# Designing a minibinder against a Paenibacillus transcriptional regulator

The target is a helix-turn-helix transcriptional regulator from Paenibacillus, possibly one domain of the full protein.

Target sequence: MPLIPTPILSLDYRTTKPIHSSFHTHFGYEVYMFHSGRCEYLLGQEQLQLVPGDIIIMNGMARHGPIPDRREAYVRTTMLFDPCEAEAWCKPLCDFDVLQPFRALRNKHLRLQDEQRAEAEELLFRLHRFYEVEGKVAQIRLRTALLDLFLFLYEQCESTFGTGQQDSSKPIVWAERIVEYVETHLHEDDLSLDDMEARLHASKYHLIKSFKQVTGLTIFEYVTRRRISQAKMLLLTFPDVTVTHIGLQAGFKDASHFSRTFKSLVGMTPNEYRRKAKI

The starting design is a 90-residue minibinder: MRRRFRFLAGSSREVAEPYFKSLEKTLKKGDLSLREKNQILNTFRYLFGPAAEEIISEYSSSLADNLSDEDLMKIYKELKEAAEEAFRRR

Predicted starting complex, target first:
């Protein structure tokens, strides 16, 4: 029986490592659990004071990240995974979108009761136990633990989906369609509101309003942030590729615009970013 | 299999060349950890899109839970050849 490669891109279980990953942008979805320490977490427009057992689920390249108090050990678990691979892997076992919490909610903070917290910790431990362990049984056990974690998260988020998901006119449905369009056209210089209007069959005004209502961002702000997140990943993944090439591949029309925008949003130039991350 | 590349789709050979050189440098390093191998596979998926999954799946049979360094190089060469063929059709 052929084994399917794991969709898990990285798993850091109960790690105390310095916040290195906060400067990494990966293609993929993320599950984060806070175990101990003192930490604030920036999530969208919210600033959260974390409590042990808190889970955060995230989709997208732009990082919102922890601000731990250095006076205490900061212990957390993070798992990054490929949603396309995870969906393909889960499809034979599930007839619904087990990743709906990540797609519909984008970023969600879950404060668990003791019983659910214990279950989440056990699931993350099982993932840790079998992660990068060779052998067909261990790999299958890793996959069952991963599916069980997705089902657990689905249960925690299910009430948020409600019957309102049936109404295709709701702003969240439009925001999801806009995100899908942006993600498929992100690298193209012809990404535009005119093209969105034509493909999605909705006025520019409706698209802008719906997206702002759900995300707090304009569509242009979202596209720009996503392109910069892609550029951060490319800068780290391809250290030998020039900043100019990376800017073009991230969807910017010219290198000078890319560098100004990157510095404005990231706080440093692309070259400075690459050099700092090598440390 | 060869019809649509996600990130490099519509790119010229000149645009793609620096990414190919960077990947080759990484693959020739040798002694890749399982984590490094997974990162390389994800880079293939990112650059080559659906074509990567088709070719990667050919190597992830019941006999190969972990891909060897040599397997990764073979996958890369197949993906690069498919991309070169696509460039020529343009």
């Amino acid at each position: 029986m052929p084994l399917i490669p794991t969709p898990i891109l990285s798993l850091d279980y109960r790690t105390t490592k310095p916040i290195h990953s906060s400067f990494h942008t990966h293609f993929g979805y993320e599950v984060y659990m806070f175990h101990s320490g003192r930490c604030e977490y920036l999530l969208g427009q919210e600033q959260l004071q974390l409590v042990p057992g808190d889970i955060i689920i995230m989709n997208g390249m732009a990082r919102h990240g922890p601000i731990p108090d250095r006076r205490e050990a900061y212990v957390r678990t993070t798992m990054l995974f490929d949603p396309c691979e995870a969906e393909a892997w889960c499809k034979p076992l599930c007839d619904f979108d087990v990743l709906q919490p990540f797609r519909a909610l984008r970023n969600k903070h879950l404060r668990l009761q003791d019983e659910q917290r214990a279950e989440a910790e056990e699931l993350l431990f099982r993932l840790h136990r079998f992660y990068e362990v060779e052998g067909k049984v261990a790999q299958i056990r890793l996959r069952t633990a991963l599916l069980d974690l997705f089902l657990f998260l689905y249960e925690q988020c299910e009430s948020t989906f409600g019957t309102g998901q049936q109404d295709s006119s709701k702003p969240i449905v439009w925001a999801e369609r806009i995100v899908e369009y942006v993600e498929t056209h992100l690298h193209e210089d012809d990404l535009s509101l005119d093209d969105m209007e034509a493909r999605l069959h909705a006025s520019k005004y409706h698209l802008i309003k719906s997206f702002k209502q759900v995300t707090g961002l304009t569509i242009f702000e979202y596209v720009t942030r996503r392109r910069i997140s892609q550029a951060k990943m490319l800068l780290l993944t391809f250290p030998d590729v020039t900043v100019t090439h990376i800017g073009l591949q991230a969807g910017f029309k010219d290198a000078s615009h890319f560098s100004r925008t990157f510095k404005s949003l990231v706080g440093m130039t692309p070259n400075e970013y690459r050099r700092k991350a090598k440390i | 299999m060869r019809r649509r590349f996600r990130f490099l789709a519509g790119s010229s050979r000149e645009v793609a060349e620096p990414y190919f050189k960077s990947l080759e440098k990484t693959l020739k390093k040798g002694d890749l950890s399982l984590r490094e191998k997974n990162q390389i596979l994800n880079t293939f998926r990112y650059l080559f899109g659906p074509a990567a999954e088709e070719i990667i799946s050919e190597y992830s049979s019941s006999l190969a839970d972990n891909l060897s360094d040599e397997d990764l190089m073979k996958i890369y060469k197949e993906l690069k050849e498919a991309a070169e063929e696509a460039f020529r059709r343009r």

The site centres on the target's stretch from Gln230 to Gln249, where helices flank a loop bearing Phe238, Asp240 and Val241. The binder meets it with its first two helices and the loop preceding them. All structures and binding effects here are computed predictions, and none is measured.

Each candidate is made from, and compared with, the template: the best design so far.

## 1. Position 42

Glutamine in place of the binder's Asn42 is predicted to be harmful. Asn42, in helix 2, has no steady partner on the target, so no lost contact explains why the longer amide leaves the binder without a reliable pose.

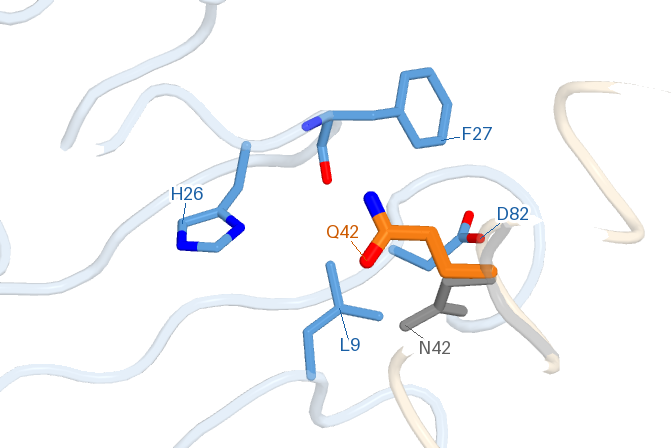
Glutamine in place of Asn42, laid onto the earlier pose near target Leu9, His26, Phe27 and Asp82, with the old side chain gray, the new one orange and target residues blue. The close-ups each come from a single predicted structure, whose polar contacts are dashed; the text goes by what most predictions agree on, which may be fewer bonds.

## 2. Positions 7 and 22

Tyrosine in place of Phe7, together with glycine in place of Ser22, is predicted to be damaging. The binder's loop residue Phe7 lies against target His187, Leu234 and Gln249, and its Ser22, in helix 1, against target Phe238. The candidate cannot be placed with confidence. An added hydroxyl may fit poorly, or glycine may loosen the helix.

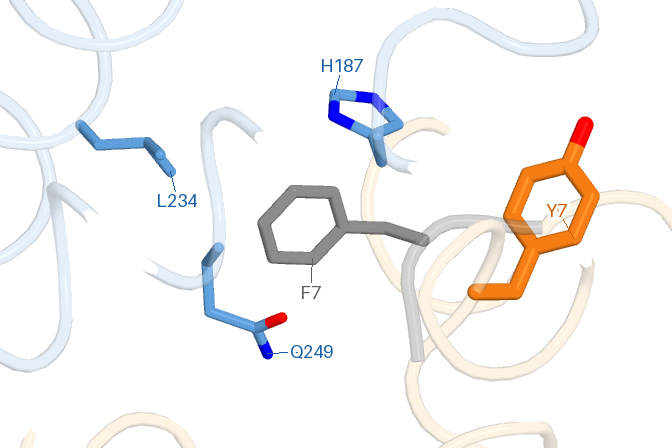
Tyrosine in place of Phe7, laid onto the earlier pose, with target His187, Leu234 and Gln249.

## 3. Position 15

Leucine in place of Val15 is predicted to be tolerated. In helix 1, valine only grazes target His245 and Gln249. Leucine reaches target His245 and Leu248, and its backbone hydrogen-bonds to His245. The pose shifts, but the added contacts bring no clear gain, and the starting design remains the template.

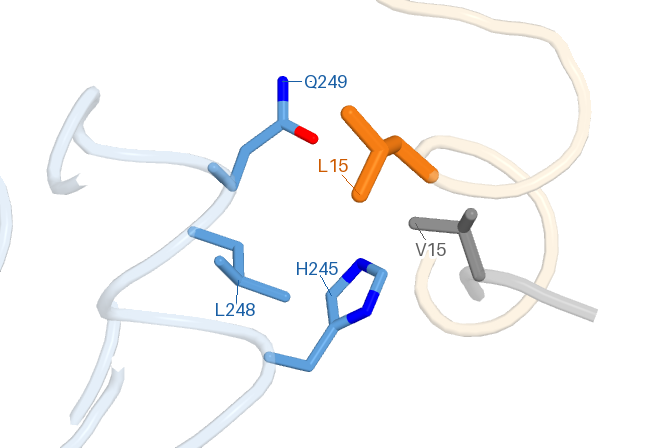
Leucine in place of Val15, with target His245, Leu248 and Gln249.

## 4. Positions 15 and 39

This candidate combines leucine in place of Val15 with leucine in place of Gln39, and is predicted to be advantageous. In helix 2, Gln39 has no lasting contact, whereas Leu39 settles against target Met233 and Leu236, a natural nonpolar match. Leu15 hardly meets the target here and makes little difference alone, so Leu39 is the likelier cause. In the shifted pose, the binder's Tyr19 and Ser22 hydrogen-bond to the target backbone, and its Arg35 forms a salt bridge with target Glu132. Both leucines enter the template.

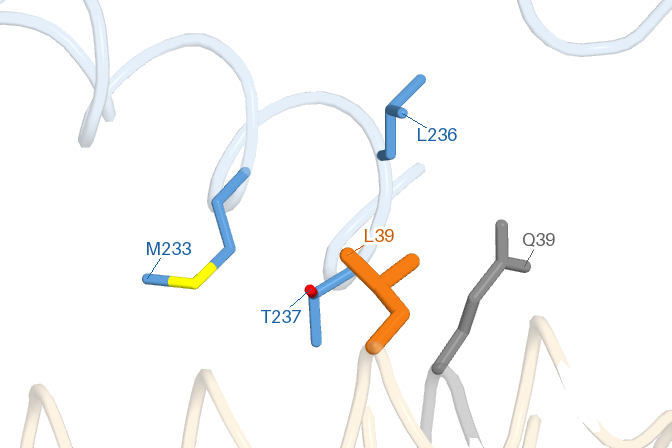
Leucine in place of Gln39, with target Met233, Leu236 and Thr237.

## 5. Positions 19, 43 and 61

Isoleucine in place of Tyr19, valine in place of Thr43 and phenylalanine in place of Ser61 are together predicted to be very damaging. No dependable pose emerges. The binder's Tyr19 covers target Phe238, Val241, His245 and Gln249, and its Thr43 hydrogen-bonds to target Thr237, while loop residue Ser61 is peripheral. Losing either the broad ring or the threonine hydroxyl could be responsible.

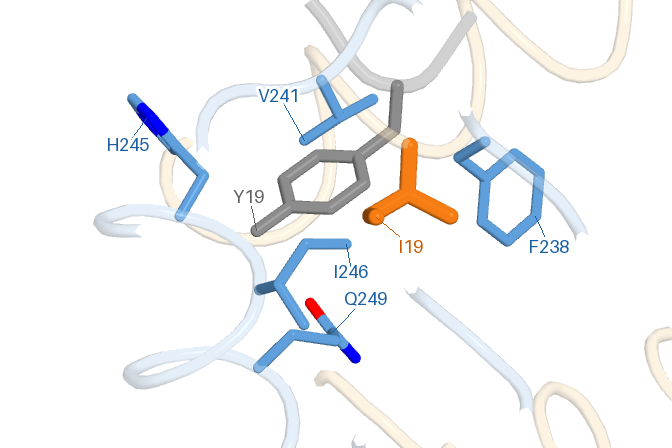
Isoleucine in place of Tyr19, with target Phe238, Val241, His245, Ile246 and Gln249.

## 6. Positions 35 and 60

With histidine in place of Arg35 and aspartate in place of Ser60, the change is predicted to be severely harmful. The binder's position becomes uncertain. Histidine, shorter and mostly neutral, is a poor substitute in the salt bridge from helix 2 to target Glu132. Yet Asp60 also adds charge to a loop skimming target Pro2 and Leu3, so the cause is unresolved.

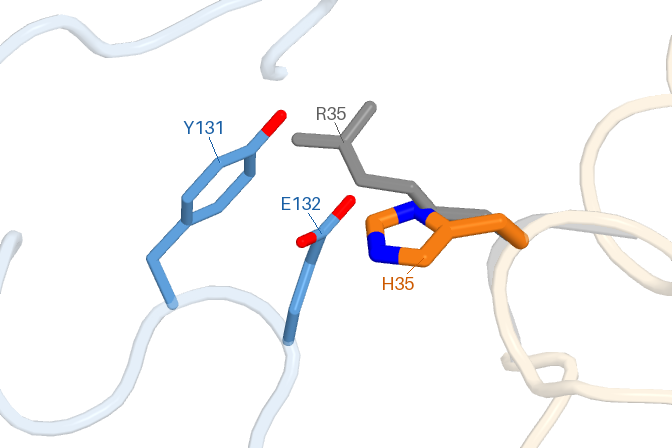
Histidine in place of Arg35, laid onto the earlier pose, with target Tyr131 and Glu132.

## 7. Positions 19 and 46

Pairing phenylalanine in place of Tyr19 with methionine in place of Tyr46 is predicted to be harmful. Phe19 keeps most of its neighbours and gains target Ile246, but loses contact with target His245, including the backbone hydrogen bond. Met46, in helix 2, still meets target Gln230, Met233 and Leu234, but gives up tyrosine's hydrogen bond to target His187. The pose shifts, and the binder's Ser22 and Arg35 lose polar links too. Neither mutation can be blamed alone.

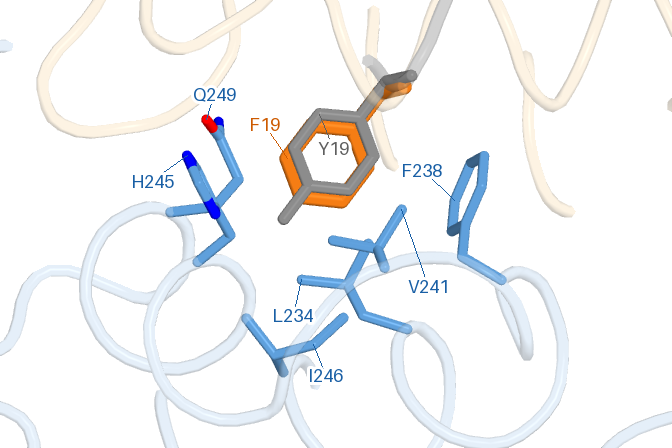
Phenylalanine in place of Tyr19, the old binder laid onto the new pose, with target Phe238, Val241, His245 and Ile246.

## 8. Position 36

Arginine in place of Glu36 is predicted to be helpful. The glutamate, in helix 2, has no regular partner; arginine reaches the target's last residue, Ile279. The pose adjusts, and the binder's Leu63 meets target Arg143. Greater reach and the reversed charge may both contribute. Arg36 is carried forward.

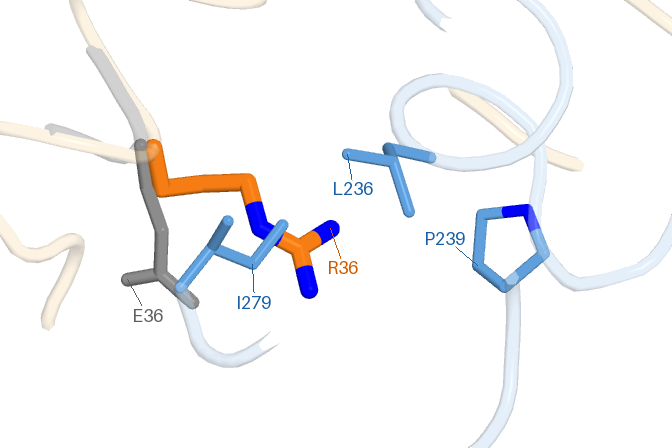
Arginine in place of Glu36, the old binder laid onto the new pose, with target Leu236, Pro239 and Ile279.

## 9. Positions 7 and 63

Two loop mutations, histidine in place of Phe7 and tryptophan in place of Leu63, are jointly predicted to be harmless. Position 7 trades target Gln249 for His187. Trp63 keeps target Trp89 and Arg143, loses Pro92 and adds a backbone hydrogen bond to Arg143. These exchanges may roughly balance, and the template is unchanged.

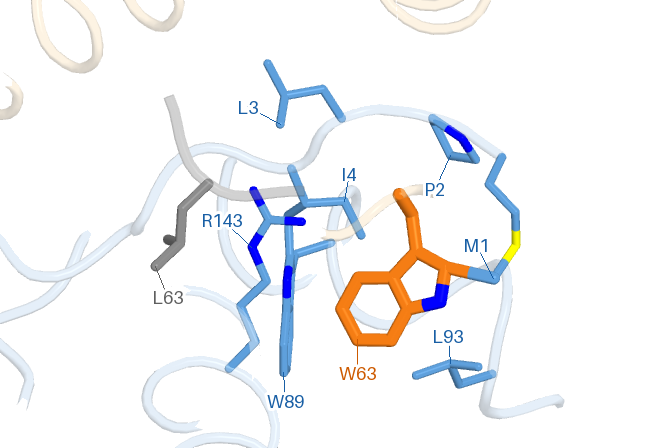
Tryptophan in place of Leu63, the old binder laid onto the new pose, with target Leu3, Trp89, Leu93 and Arg143.

## 10. Position 63

On its own, isoleucine in place of Leu63 is predicted to be tolerated. The pose shifts, and contacts with target Trp89, Pro92 and Arg143 give way to glancing ones with Met1 and Ile140. Their loss costs little, suggesting that this loop is no anchor. The template keeps leucine.

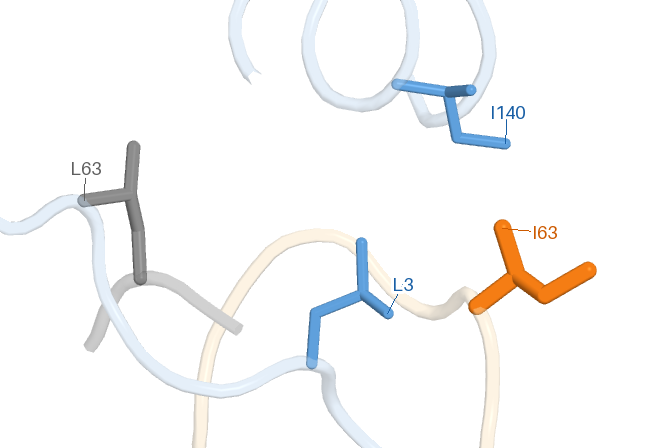
Isoleucine in place of Leu63, the old binder laid onto the new pose, with target Leu3 and Ile140.

## 11. Position 40

Glutamine in place of Ile40 is predicted to be highly damaging. Isoleucine only brushes target Thr237, and glutamine finds no stable partner, so direct contacts explain little. As the pose shifts, however, the binder's Leu39 leaves target Met233 and Leu236, and its Ser22 loses the hydrogen bond to the target's Asp240 backbone. Ile40 may support helix 2 from within the binder.

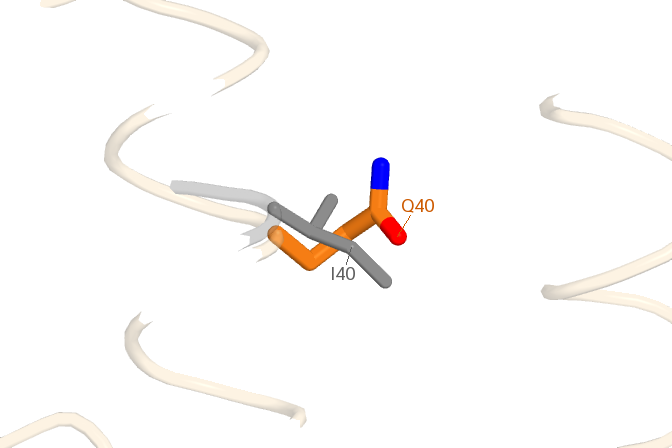
Glutamine in place of Ile40, the old binder laid onto the new pose, with no target residue near enough to draw.

## 12. Positions 11 and 39

A candidate with asparagine in place of Ser11 and glutamine in place of Leu39 carries a change predicted to be very harmful. Position 11, in the loop, loses its faint touch on target Gln249. Position 39 trades nonpolar packing against target Met233 and Leu236 for marginal contact with Leu236 and Thr237. This agrees with candidate 4 in favoring leucine, although Asn11 may share the blame.

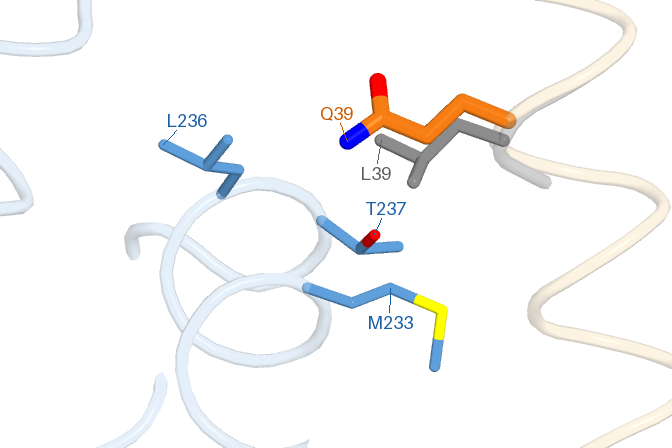
Glutamine in place of Leu39, the old binder laid onto the new pose, with target Met233, Leu236 and Thr237.

## 13. Positions 11, 19 and 23

Taken together, isoleucine in place of Ser11, phenylalanine in place of Tyr19 and methionine in place of Leu23 are predicted to be advantageous. Ile11 rests more fully on target Gln249. Phe19 gives up its hydrogen bond but adds target Ile246 to its neighbours, and Met23, in helix 1, stays against target Phe238.

In the shifted pose, the binder's Gly10 backbone hydrogen-bonds to target Gln249 and its Leu15 meets target Leu248 and Gln249, although its Leu39 leaves target Met233. Closer packing around Gln249 may explain the gain, but no mutation is isolated. All three join the template.

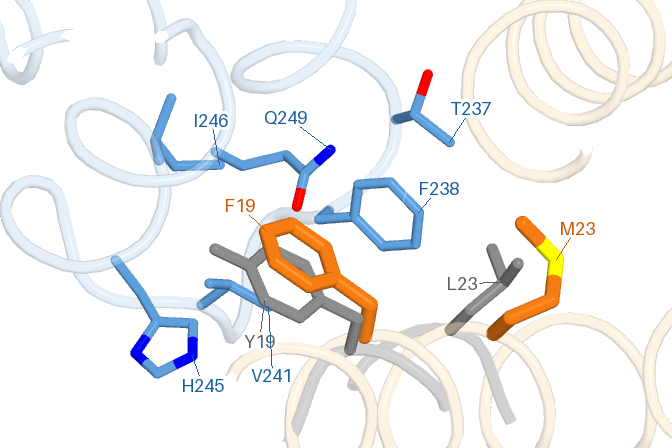
Phenylalanine in place of Tyr19 and methionine in place of Leu23, with target Phe238, Val241, His245, Ile246 and Gln249.

## 14. Positions 18, 23 and 36

The combination of glutamate in place of Pro18, phenylalanine in place of Met23 and phenylalanine in place of Arg36 is predicted to be severely damaging. Glu18, in helix 1, gains a hydrogen bond to target His245, and Phe23 adds contact with target Thr237. But Arg36 by now hydrogen-bonds to the target backbone at Leu236 and Thr237, which a phenyl ring cannot do. The binder also shifts, losing the contacts of its Gly10 and Leu15 around target Gln249. These losses plausibly outweigh the gains.

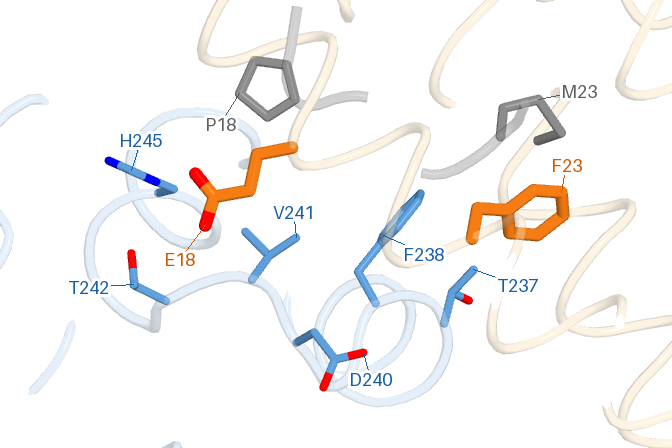
Glutamate in place of Pro18 and phenylalanine in place of Met23, with target Thr237, Phe238, Val241 and His245.

## 15. Position 23

Tryptophan in place of Met23 is predicted to be strongly harmful. Both side chains meet target Phe238, but with tryptophan the pose shifts, and the binder's Gly10 and Leu15 again lose their contacts around target Gln249. The bulky, rigid ring probably displaces helix 1, as Phe23 may in candidate 14.

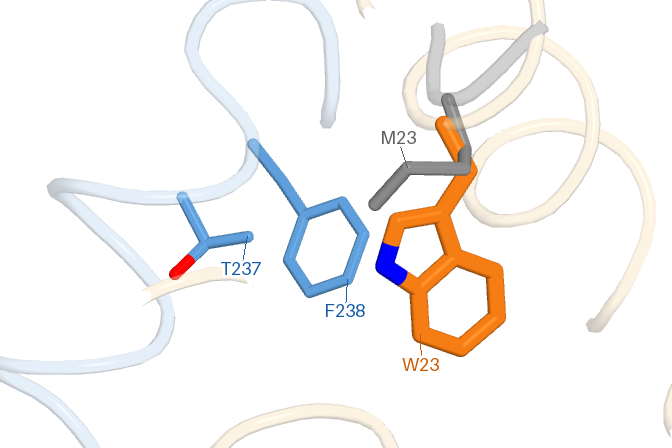
Tryptophan in place of Met23, the old binder laid onto the new pose, with target Thr237 and Phe238.

## 16. Positions 10 and 12

Histidine in place of Gly10, alongside lysine in place of Ser12, is predicted to be helpful. In this loop, His10 keeps the backbone hydrogen bond to target Gln249 and adds contact with target His187. Ser12 scarcely reaches the target, whereas the long, positive Lys12 forms a salt bridge with target Asp189 and hydrogen-bonds to the target's Leu248 backbone; its own backbone bonds to Gln249. The pair seems to secure the loop, and both enter the template.

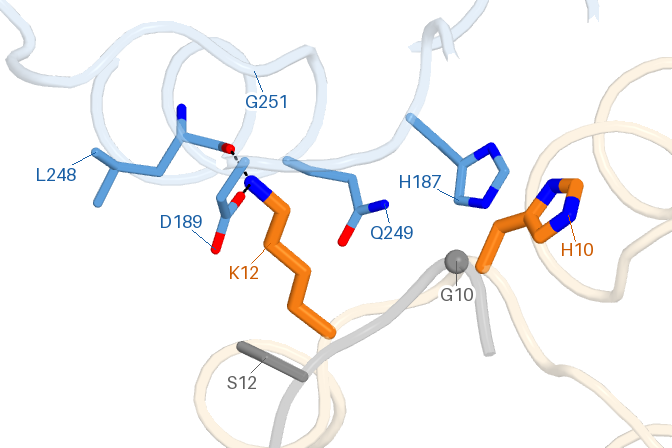
Histidine in place of Gly10 and lysine in place of Ser12, with target His187, Asp189, Leu248 and Gln249.

## 17. Positions 19, 29 and 59

Tyrosine in place of Phe19, glutamate in place of Lys29 and asparagine in place of Tyr59 are collectively predicted to be damaging. Tyr19 regains its hydrogen bond to the target's His245 backbone but loses target Ile246. Positions 29 and 59, in helices 1 and 3, make no steady target contact before or after. Phenylalanine may suit this patch better, but changes to the binder's charge or fold could equally be responsible.

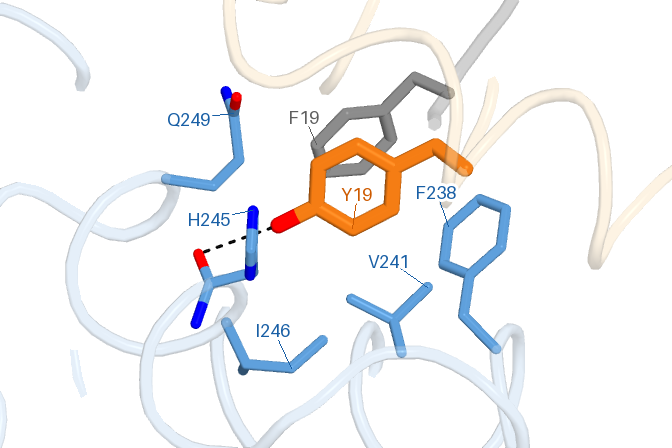
Tyrosine in place of Phe19, with target Phe238, Val241, His245, Ile246 and Gln249.

## What this target wants from a binder

The best design is candidate 16, with a confidently modelled interface and far better predicted binding than the starting design.

Final sequence: MRRRFRFLAHIKRELAEPFFKSMEKTLKKGDLSLRRKNLILNTFRYLFGPAAEEIISEYSSSLADNLSDEDLMKIYKELKEAAEEAFRRR

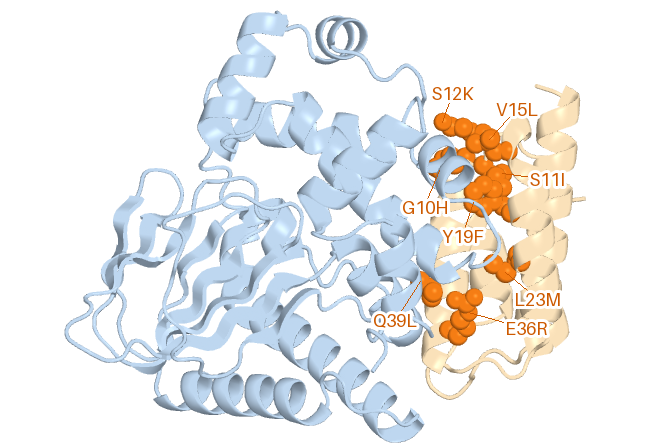
The final complex, with the target pale blue, the binder pale orange and side chains that differ from the start as orange spheres.

The predictions favor a nonpolar centre around target Phe238. On binder helix 1, that means an aromatic ring at 19 and a slender side chain such as methionine at 23, with Leu15 lying against target His245, Leu248 and Gln249. On helix 2, they favor leucine at 39 beside target Leu236. The binder's Thr43, Tyr46 and Leu47 complete this face, though none is tested alone.

At the edges, the predictions favor long, positive side chains: binder Arg36 toward the target backbone at Leu236 and Thr237, and binder Lys12 toward target Asp189. The loop carrying His10, Ile11 and Lys12 appears to work partly through backbone hydrogen bonds to target Gln249, while binder position 63 has some latitude.

The predictions disfavor tryptophan at binder position 23, glutamine at 40 or 42, and probably glutamine at 39. They also warn against judging a mutation by its own contacts, since a side chain that adds a contact, or hardly meets the target, may still shift the whole binder.